Biochemist: The target is the thiamine biosynthesis protein ThiS from Betaproteobacteria: MSDLITIQTDHGPLQLPAGSTLATALTHILSHAKQDSHSVATAVNGQFVARPARASCPLADGDTVLCFSPITGG

The starting binder is a nanobody: EVQLLESGGGEVQPGGSLRLSCAASGFTMSNAPLSWYRQAPGKQREWVSTIISETGILYAESVKGRFTISRDNAKNTLYLQMSSLRAEDTAVYYCATEIESDTDGSPVDFLYWGQGTLVTVKP

Structure prediction before any mutation:
């Protein structure tokens, strides 16, 4: 049973269960910075994903997930 | 109340240009990501472009280099300048923003859409 995917993030690769959504991925991506997922904007493979759509956005092996802070450098 | 009103659609020949506007009221435009989406007849709604900040701008690959998103915060208006238009750009174009709806208990996010403006690129 091969149940893992690897996504690429600003903080390096991250392994997740197959079938994970962007909403799930963000809990892992942002946990180290203790940043609220509501405080960032996100894109998957260069495509914007609005906050309400995150739970219905499935990820695939090799996807790139980028987070954007509304306050850059701040 | 939140309102988004798109305008500027119309018929255009291939290679032509149009500028779409989205007048917003009921919220301050600079506080949220602002997006354009489009829906061709019989197809699913597709993301076109988003402005997150003055330097945080995203485009779908299919429109990159041809479309420019911008906003005028003083006028609370979002724009989409479209050039080099193709038949596949024919769609109803919607502006959208993330809205936090406050109910007793907890806020809920949703994506709020305008009524749309039709762009037709004649083959």
């Amino acid at each position: 049973m091969s149940d893992l995917i690897t996504i690429q993030t600003d903080h390096g690769p991250l392994q997740l269960p197959a079938g994970s959504t962007l909403a799930t991925a963000l809990t892992h991506i942002l946990s180290h910075a203790k940043q609220d997922s509501h405080s960032v904007a996100t894109a998957v493979n260069g495509q914007f994903v609005a906050r309400p759509a995150r739970a219905s956005c499935p990820l695939a092996d090799g996807d790139t997930v980028l987070c954007f802070s509304p306050i850059t450098g701040g | 109340e939140v309102q988004l009103l798109e305008s500027g659609g119309g018929e255009v020949q291939p290679g032509g240009s149009l500028r779409l506007s989205c007048a917003a009221s009921g919220f301050t435009m600079s506080n949220a990501p602002l997006s354009w989406y489009r829906q061709a007849p019989g197809k699913q709604r597709e993301w076109v472009s988003t402005i997150i900040s003055e330097t945080g701008i995203l485009y779908a690959e299919s429109v990159k280099g041809r479309f420019t998103i911008s906003r005028d915060n003083a006028k609370n208006t979002l724009y989409l300048q479209m050039s080099s238009l193709r038949a596949e750009d024919t769609a109803v174009y919607y502006c959208a923003t993330e809205i936090e709806s406050d109910t007793d208990g907890s806020p809920v996010d949703f994506l709020y859409w305008g009524q749309g403006t039709l762009v037709t690129v004649k083959p």

How does it sit on ThiS?

Structural biologist: All the structures and outcomes here are computed predictions, so real binding may differ. The binder's Pro33 in CDR1, framework Trp47, and Thr50 and Leu58 in CDR2 gather around target Phe48, while binder Ile52 lies against target Ala41 and Phe68. In CDR3, Glu98 and Asp109 both form salt bridges with target Arg51. This design is our first reference.

Biochemist: Does the D109S/L111V mutant enhance binding to the target?

Structural biologist: No, it is predicted to reduce binding greatly. In the reference, binder Asp109 hydrogen-bonds to target His38 besides pairing with Arg51, and binder Leu111 rests on target Ala50. The mutant removes a charge and shortens a hydrophobic side chain. It has no reliable pose, and I can't separate the two effects.

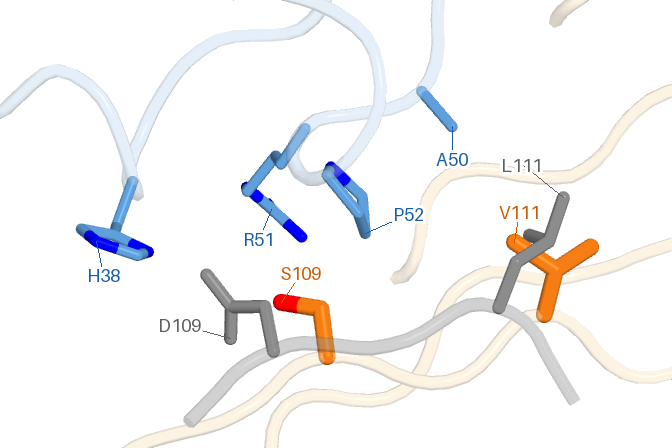
D109S/L111V near target His38, Ala50, Arg51 and Pro52, with old side chains gray, new ones orange and target residues blue. Here and below, any dashes link polar atoms that lie close in one sampled model; the text goes by what most predictions agree on, which may be fewer bonds.

Biochemist: What's the verdict on L58W/E98R?

Structural biologist: Unfavourable, with far weaker predicted binding. Binder Glu98 engages both the side chain and backbone of target Arg51, so arginine there would bring positive charges together. Tryptophan might also crowd target Phe48, where binder Leu58 sits. Without a credible pose, both explanations are inferences.

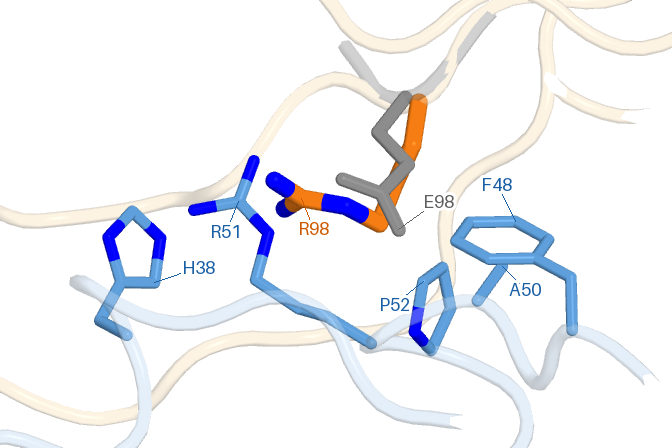
E98R laid onto the earlier design's pose, near target Ala50, Arg51 and Pro52.

Biochemist: Does T50N/L58M/D109L leave binding intact?

Structural biologist: No, it is expected to impair binding severely, and no clear pose emerges. The first two substitutions alter the CDR2 surface against target Phe48. The third puts leucine, whose side chain cannot hydrogen-bond, beside target His38 and Arg51. Any of them could contribute.

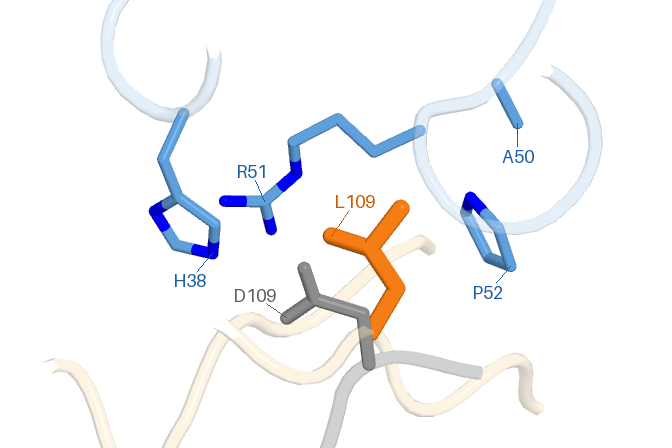
D109L overlaid on the earlier pose, beside target His38, Arg51 and Pro52.

Biochemist: Does E98W strengthen how the binder holds onto the target?

Structural biologist: No, predicted binding gets weaker, and the binder's placement becomes uncertain. This substitution isolates binder position 98. Tryptophan can neither form glutamate's salt bridge with target Arg51 nor accept a hydrogen bond from its backbone, which suggests the carboxylate matters.

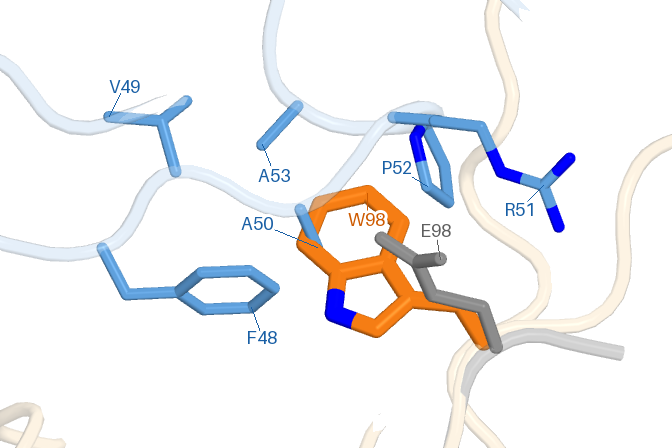
E98W laid onto the earlier pose, with target Phe48 through Ala53.

Biochemist: Were the binder to carry T50N/D109Q, how would it fare?

Structural biologist: Likely far worse than the reference, with no dependable pose. Asparagine removes threonine's methyl group near target Phe48. Glutamine is polar, but neutral and longer than aspartate, so it may fit poorly beside target His38 and Arg51. Neither can be blamed alone.

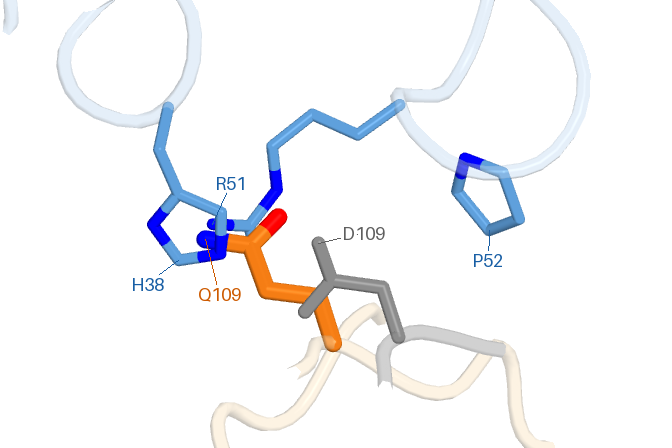
D109Q overlaid on the earlier pose, near target His38, Arg51 and Pro52.

Biochemist: Where does I57L/F110E/L111M land relative to the reference?

Structural biologist: On par, by prediction. Binder position 57 has no steady target contact with either side chain, and position 110 only grazes target Pro52 either way. Binder Met111 keeps the contact with target Ala50 and reaches Pro52, while binder Ile52 picks up target Pro70. The extra packing brings no clear gain, so the starting design remains the reference.

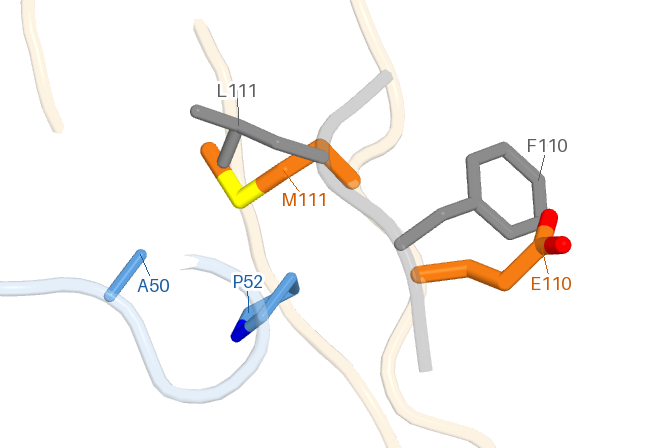
L111M and F110E beside target Ala50 and Pro52.

Biochemist: Does the E98I/F110Y mutant enhance binding?

Structural biologist: No, modelled binding drops sharply, and the pose is unresolved. Isoleucine offers target Arg51 no charged partner. Since binder Phe110 only brushes target Pro52, I suspect the lost acid, although the tyrosine may contribute.

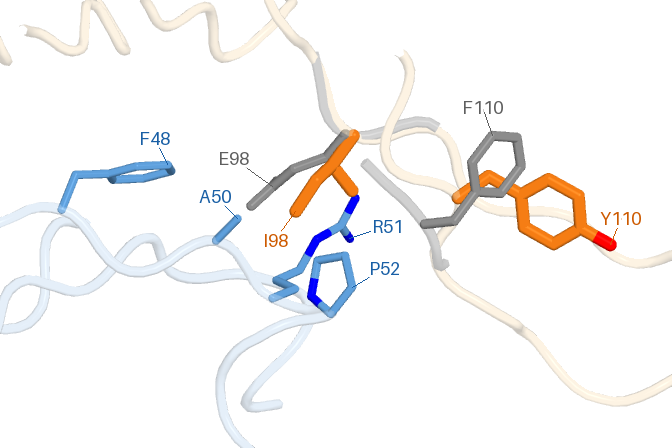
E98I/F110Y laid onto the earlier pose, near target Phe48, Ala50, Arg51 and Pro52.

Biochemist: What's the verdict on D109H?

Structural biologist: Unfavourable, with much weaker predicted binding and no trustworthy pose. Binder Asp109 fits against target His38, Arg51 and Pro52, where an imidazole ring may be too bulky. Size and charge change together, so this doesn't establish that the position needs an acid.

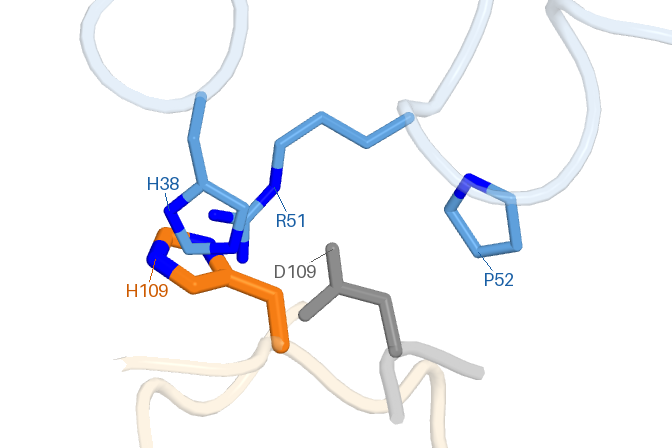
D109H overlaid on the earlier pose, among target His38, Arg51 and Pro52.

Biochemist: Does T50R/E98W leave binding intact?

Structural biologist: No, it badly impairs computed binding, and the binder finds no settled position. Tryptophan again removes an acid facing target Arg51, while a long, charged arginine replaces the compact threonine against target Phe48. The drop exceeds that of E98W alone, suggesting T50R adds harm.

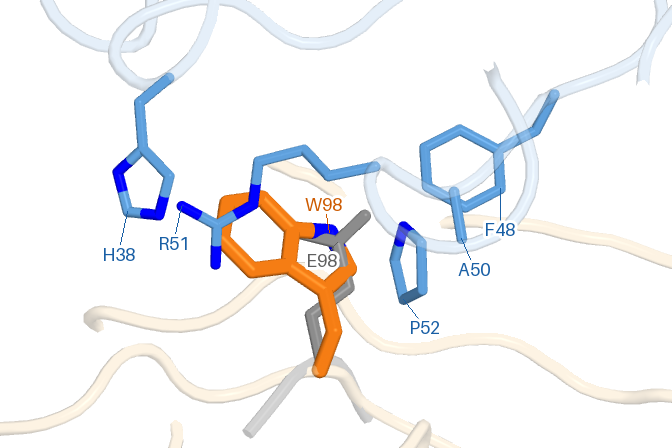
E98W laid onto the earlier pose, near target His38, Phe48 and Arg51.

Biochemist: Does L34M/E98D/D109S strengthen the binder's hold?

Structural biologist: Yes, it is predicted to strengthen binding, and it becomes the reference. Binder Asp98 keeps glutamate's salt bridge and hydrogen bond with target Arg51, adds a hydrogen bond to that residue through its own backbone, and now touches target Pro52. The shorter acid may draw the loop closer. Binder Ser109 gives up a salt bridge but still hydrogen-bonds to target His38, so a charge there is dispensable in this setting. Binder Met34, like the leucine before it, makes no steady contact. The credit belongs to the combination, especially as D109S fares so differently alongside L111V.

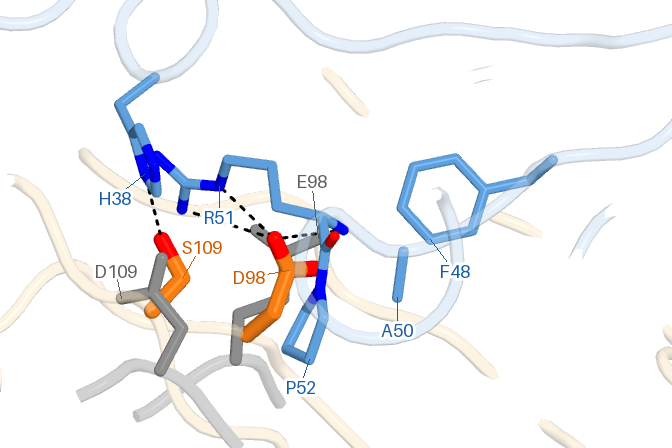
E98D and D109S with target His38, Phe48, Ala50, Arg51 and Pro52.

Biochemist: Were this binder to carry P33F/S35E/D98F, how would it fare?

Structural biologist: Likely far worse than the reference. Phenylalanine at binder position 98 removes the acid paired with target Arg51. In CDR1, Pro33 leans on target Phe48 and Ser35 skims it, so a large ring and a new charge could disturb that patch too. There is no reliable pose to distinguish these possibilities.

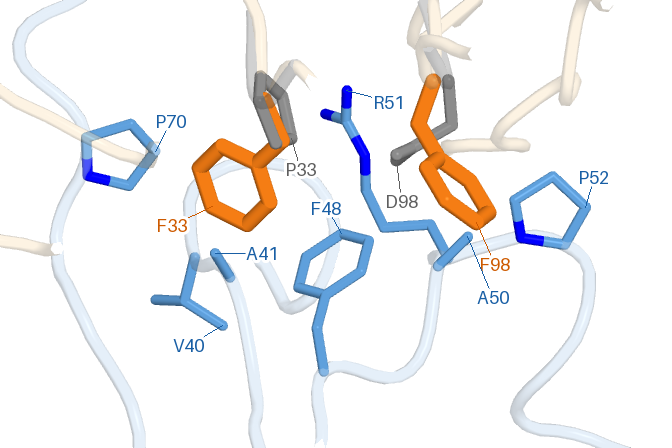
D98F and P33F overlaid on the earlier pose, near target Ala41, Phe48 and Arg51.

Biochemist: Where does P33K land relative to the reference?

Structural biologist: Far below it in predicted binding, with no convincing placement. Proline gives target Phe48 a compact, nonpolar surface and restrains the binder's backbone. A flexible, charged lysine probably does neither job well.

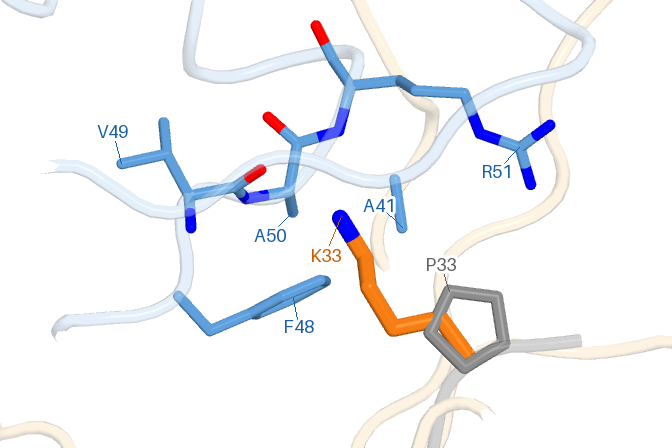
P33K laid onto the earlier pose, near target Ala41 and Phe48 through Arg51.

Biochemist: Does the D98E/P107Y/S109D mutant enhance binding?

Structural biologist: No, it is expected to reduce binding greatly, leaving the pose uncertain. It restores both starting acids and replaces binder Pro107, whose backbone hydrogen-bonds to target His38. Those acids are compatible with the starting pose, so losing proline's restraint on CDR3 may matter, along with losing Asp98's extra contacts.

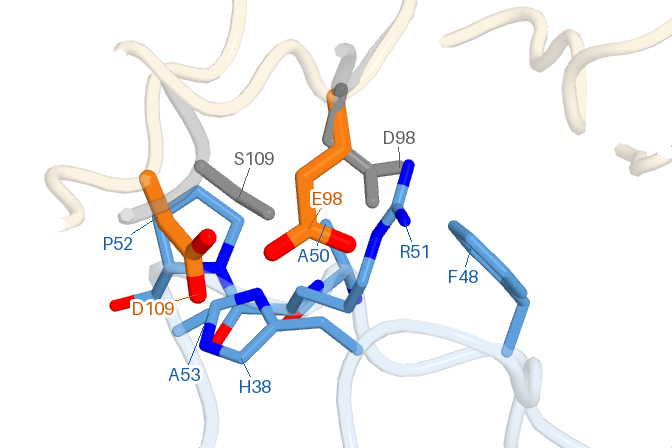
D98E and S109D overlaid on the earlier pose, near target His38, Arg51 and Pro52.

Biochemist: And the verdict on D98E/P107Y/F110R?

Structural biologist: Unfavourable, with weaker modelled binding. Binder Glu98 retains the salt bridge to target Arg51, but the hydrogen bond from its own backbone disappears. Binder Tyr107 rests against target His38 without proline's backbone hydrogen bond, and binder Arg110 hardly reaches target Pro52. Binder Ser109 also loses its bond to target His38 and its contact with Arg51. A new salt bridge from binder Glu100 to target Arg51 apparently doesn't compensate.

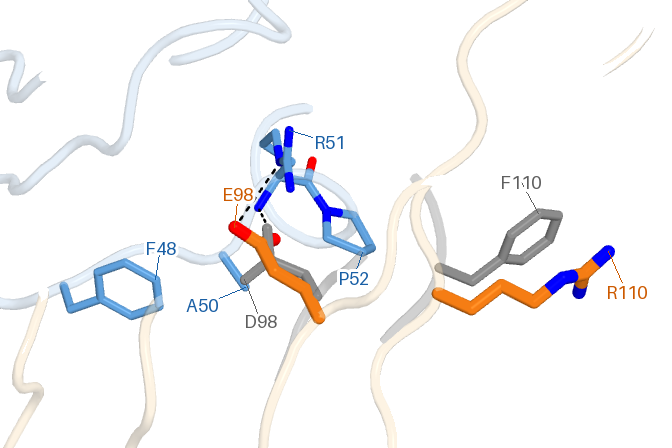
D98E and F110R with target Phe48, Ala50, Arg51 and Pro52.

Biochemist: Does S30R/G56I leave binding intact?

Structural biologist: Yes, and it improves predicted binding, so both substitutions join the reference. In CDR2, Gly56 has no steady contact, whereas Ile56 lies against target Phe68. In CDR1, Ser30 grazes target Ile71, and Arg30 makes no lasting contact. Covering an aromatic ring with a hydrophobic side chain is the likelier explanation, though neither substitution is tested alone.

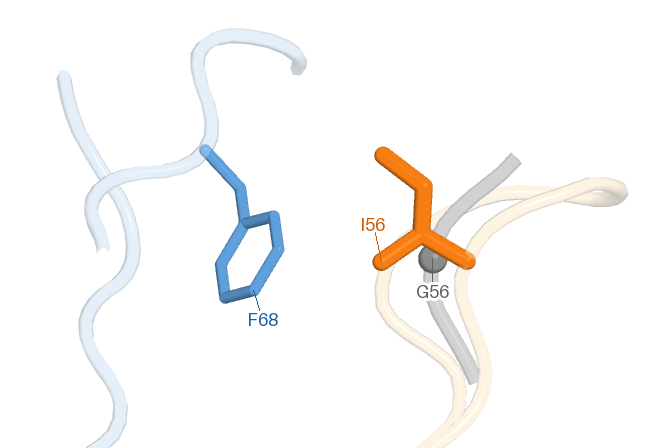
G56I beside target Phe68.

Biochemist: Does T50Y/Y59L tighten the hold on the target?

Structural biologist: No, computed binding gets much weaker, with no well-defined pose. Binder Thr50 already meets target Phe48, so tyrosine may overfill that space. Binder Tyr59 has only a glancing contact with target Gly46, which says little about what leucine does there.

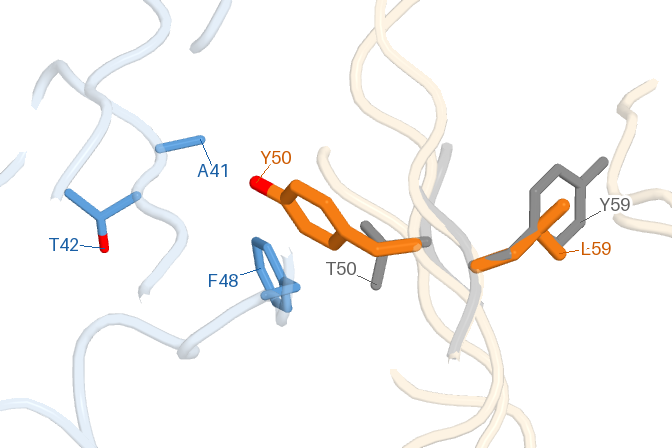
T50Y/Y59L laid onto the earlier pose, near target Ala41, Thr42 and Phe48.

Biochemist: How would the binder fare with S35V/D98V?

Structural biologist: Likely far worse than the reference, and it cannot be placed reliably. Valine is close to aspartate in size but cannot form a salt bridge with target Arg51, again pointing to the acid's importance. S35V also removes a hydroxyl near target Phe48, with an effect I can't separate.

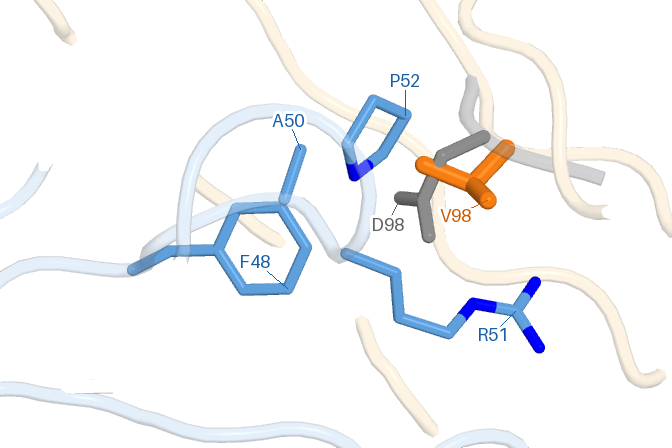
D98V overlaid on the earlier pose, near target Phe48, Ala50, Arg51 and Pro52.

Biochemist: Where does E100T land relative to the reference?

Structural biologist: Above it in predicted binding, so it is carried forward. Binder Glu100, in CDR3, touches target His38 but puts a negative charge near target Asp36. Threonine keeps the His38 contact and hydrogen-bonds to target Arg51. The gain plausibly comes from relieving repulsion while adding that bond.

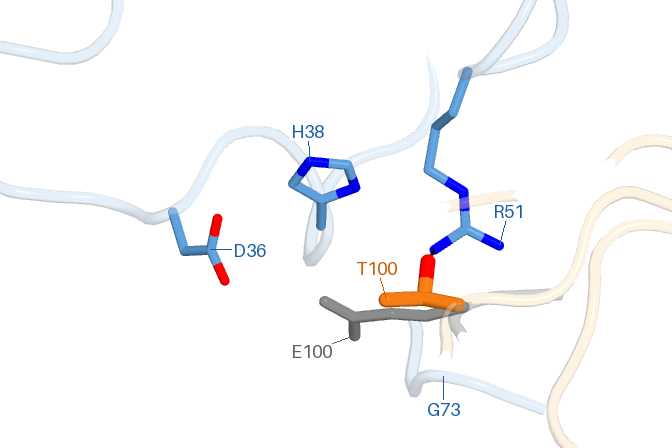
E100T with target Asp36, His38, Arg51 and Gly73.

Biochemist: Which design comes out best overall?

Structural biologist: The one carrying S30R/L34M/G56I/E98D/E100T/D109S. It is predicted to bind far better than the start, with a confidently modelled interface. Its sequence is: EVQLLESGGGEVQPGGSLRLSCAASGFTMRNAPMSWYRQAPGKQREWVSTIISETIILYAESVKGRFTISRDNAKNTLYLQMSSLRAEDTAVYYCATDITSDTDGSPVSFLYWGQGTLVTVKP

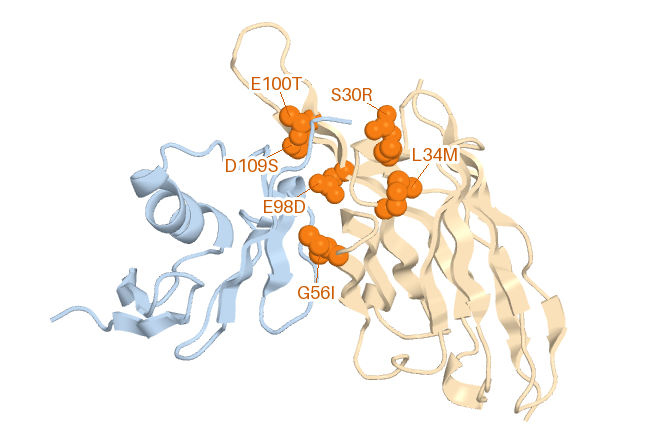
The whole final complex, with the target pale blue, the binder pale orange and side chains that differ from the start as orange spheres.

Biochemist: So what does this target want from a binder?

Structural biologist: The predictions favour covering two patches. Target Phe48 and Phe68 suit a closely fitting, mostly nonpolar surface. Binder Pro33, Trp47 and Thr50 meet the first ring, Ile56 meets the second, and Ile52 and Leu58 span both.

Around target Arg51 and His38, they favour well-placed polar groups. Binder position 98 needs an acid, with aspartate in the best combination. Small hydroxyl side chains suit binder positions 100 and 109, while binder Pro107 offers its backbone to target His38 and binder Leu111 rests on target Pro52.

On the binder, they argue against losing the acid at 98, putting lysine at 33, or placing a negative charge near target Asp36. Larger side chains at binder positions 50 and 109, and replacing Pro107, also look unfavourable, though most of that evidence comes from combined substitutions.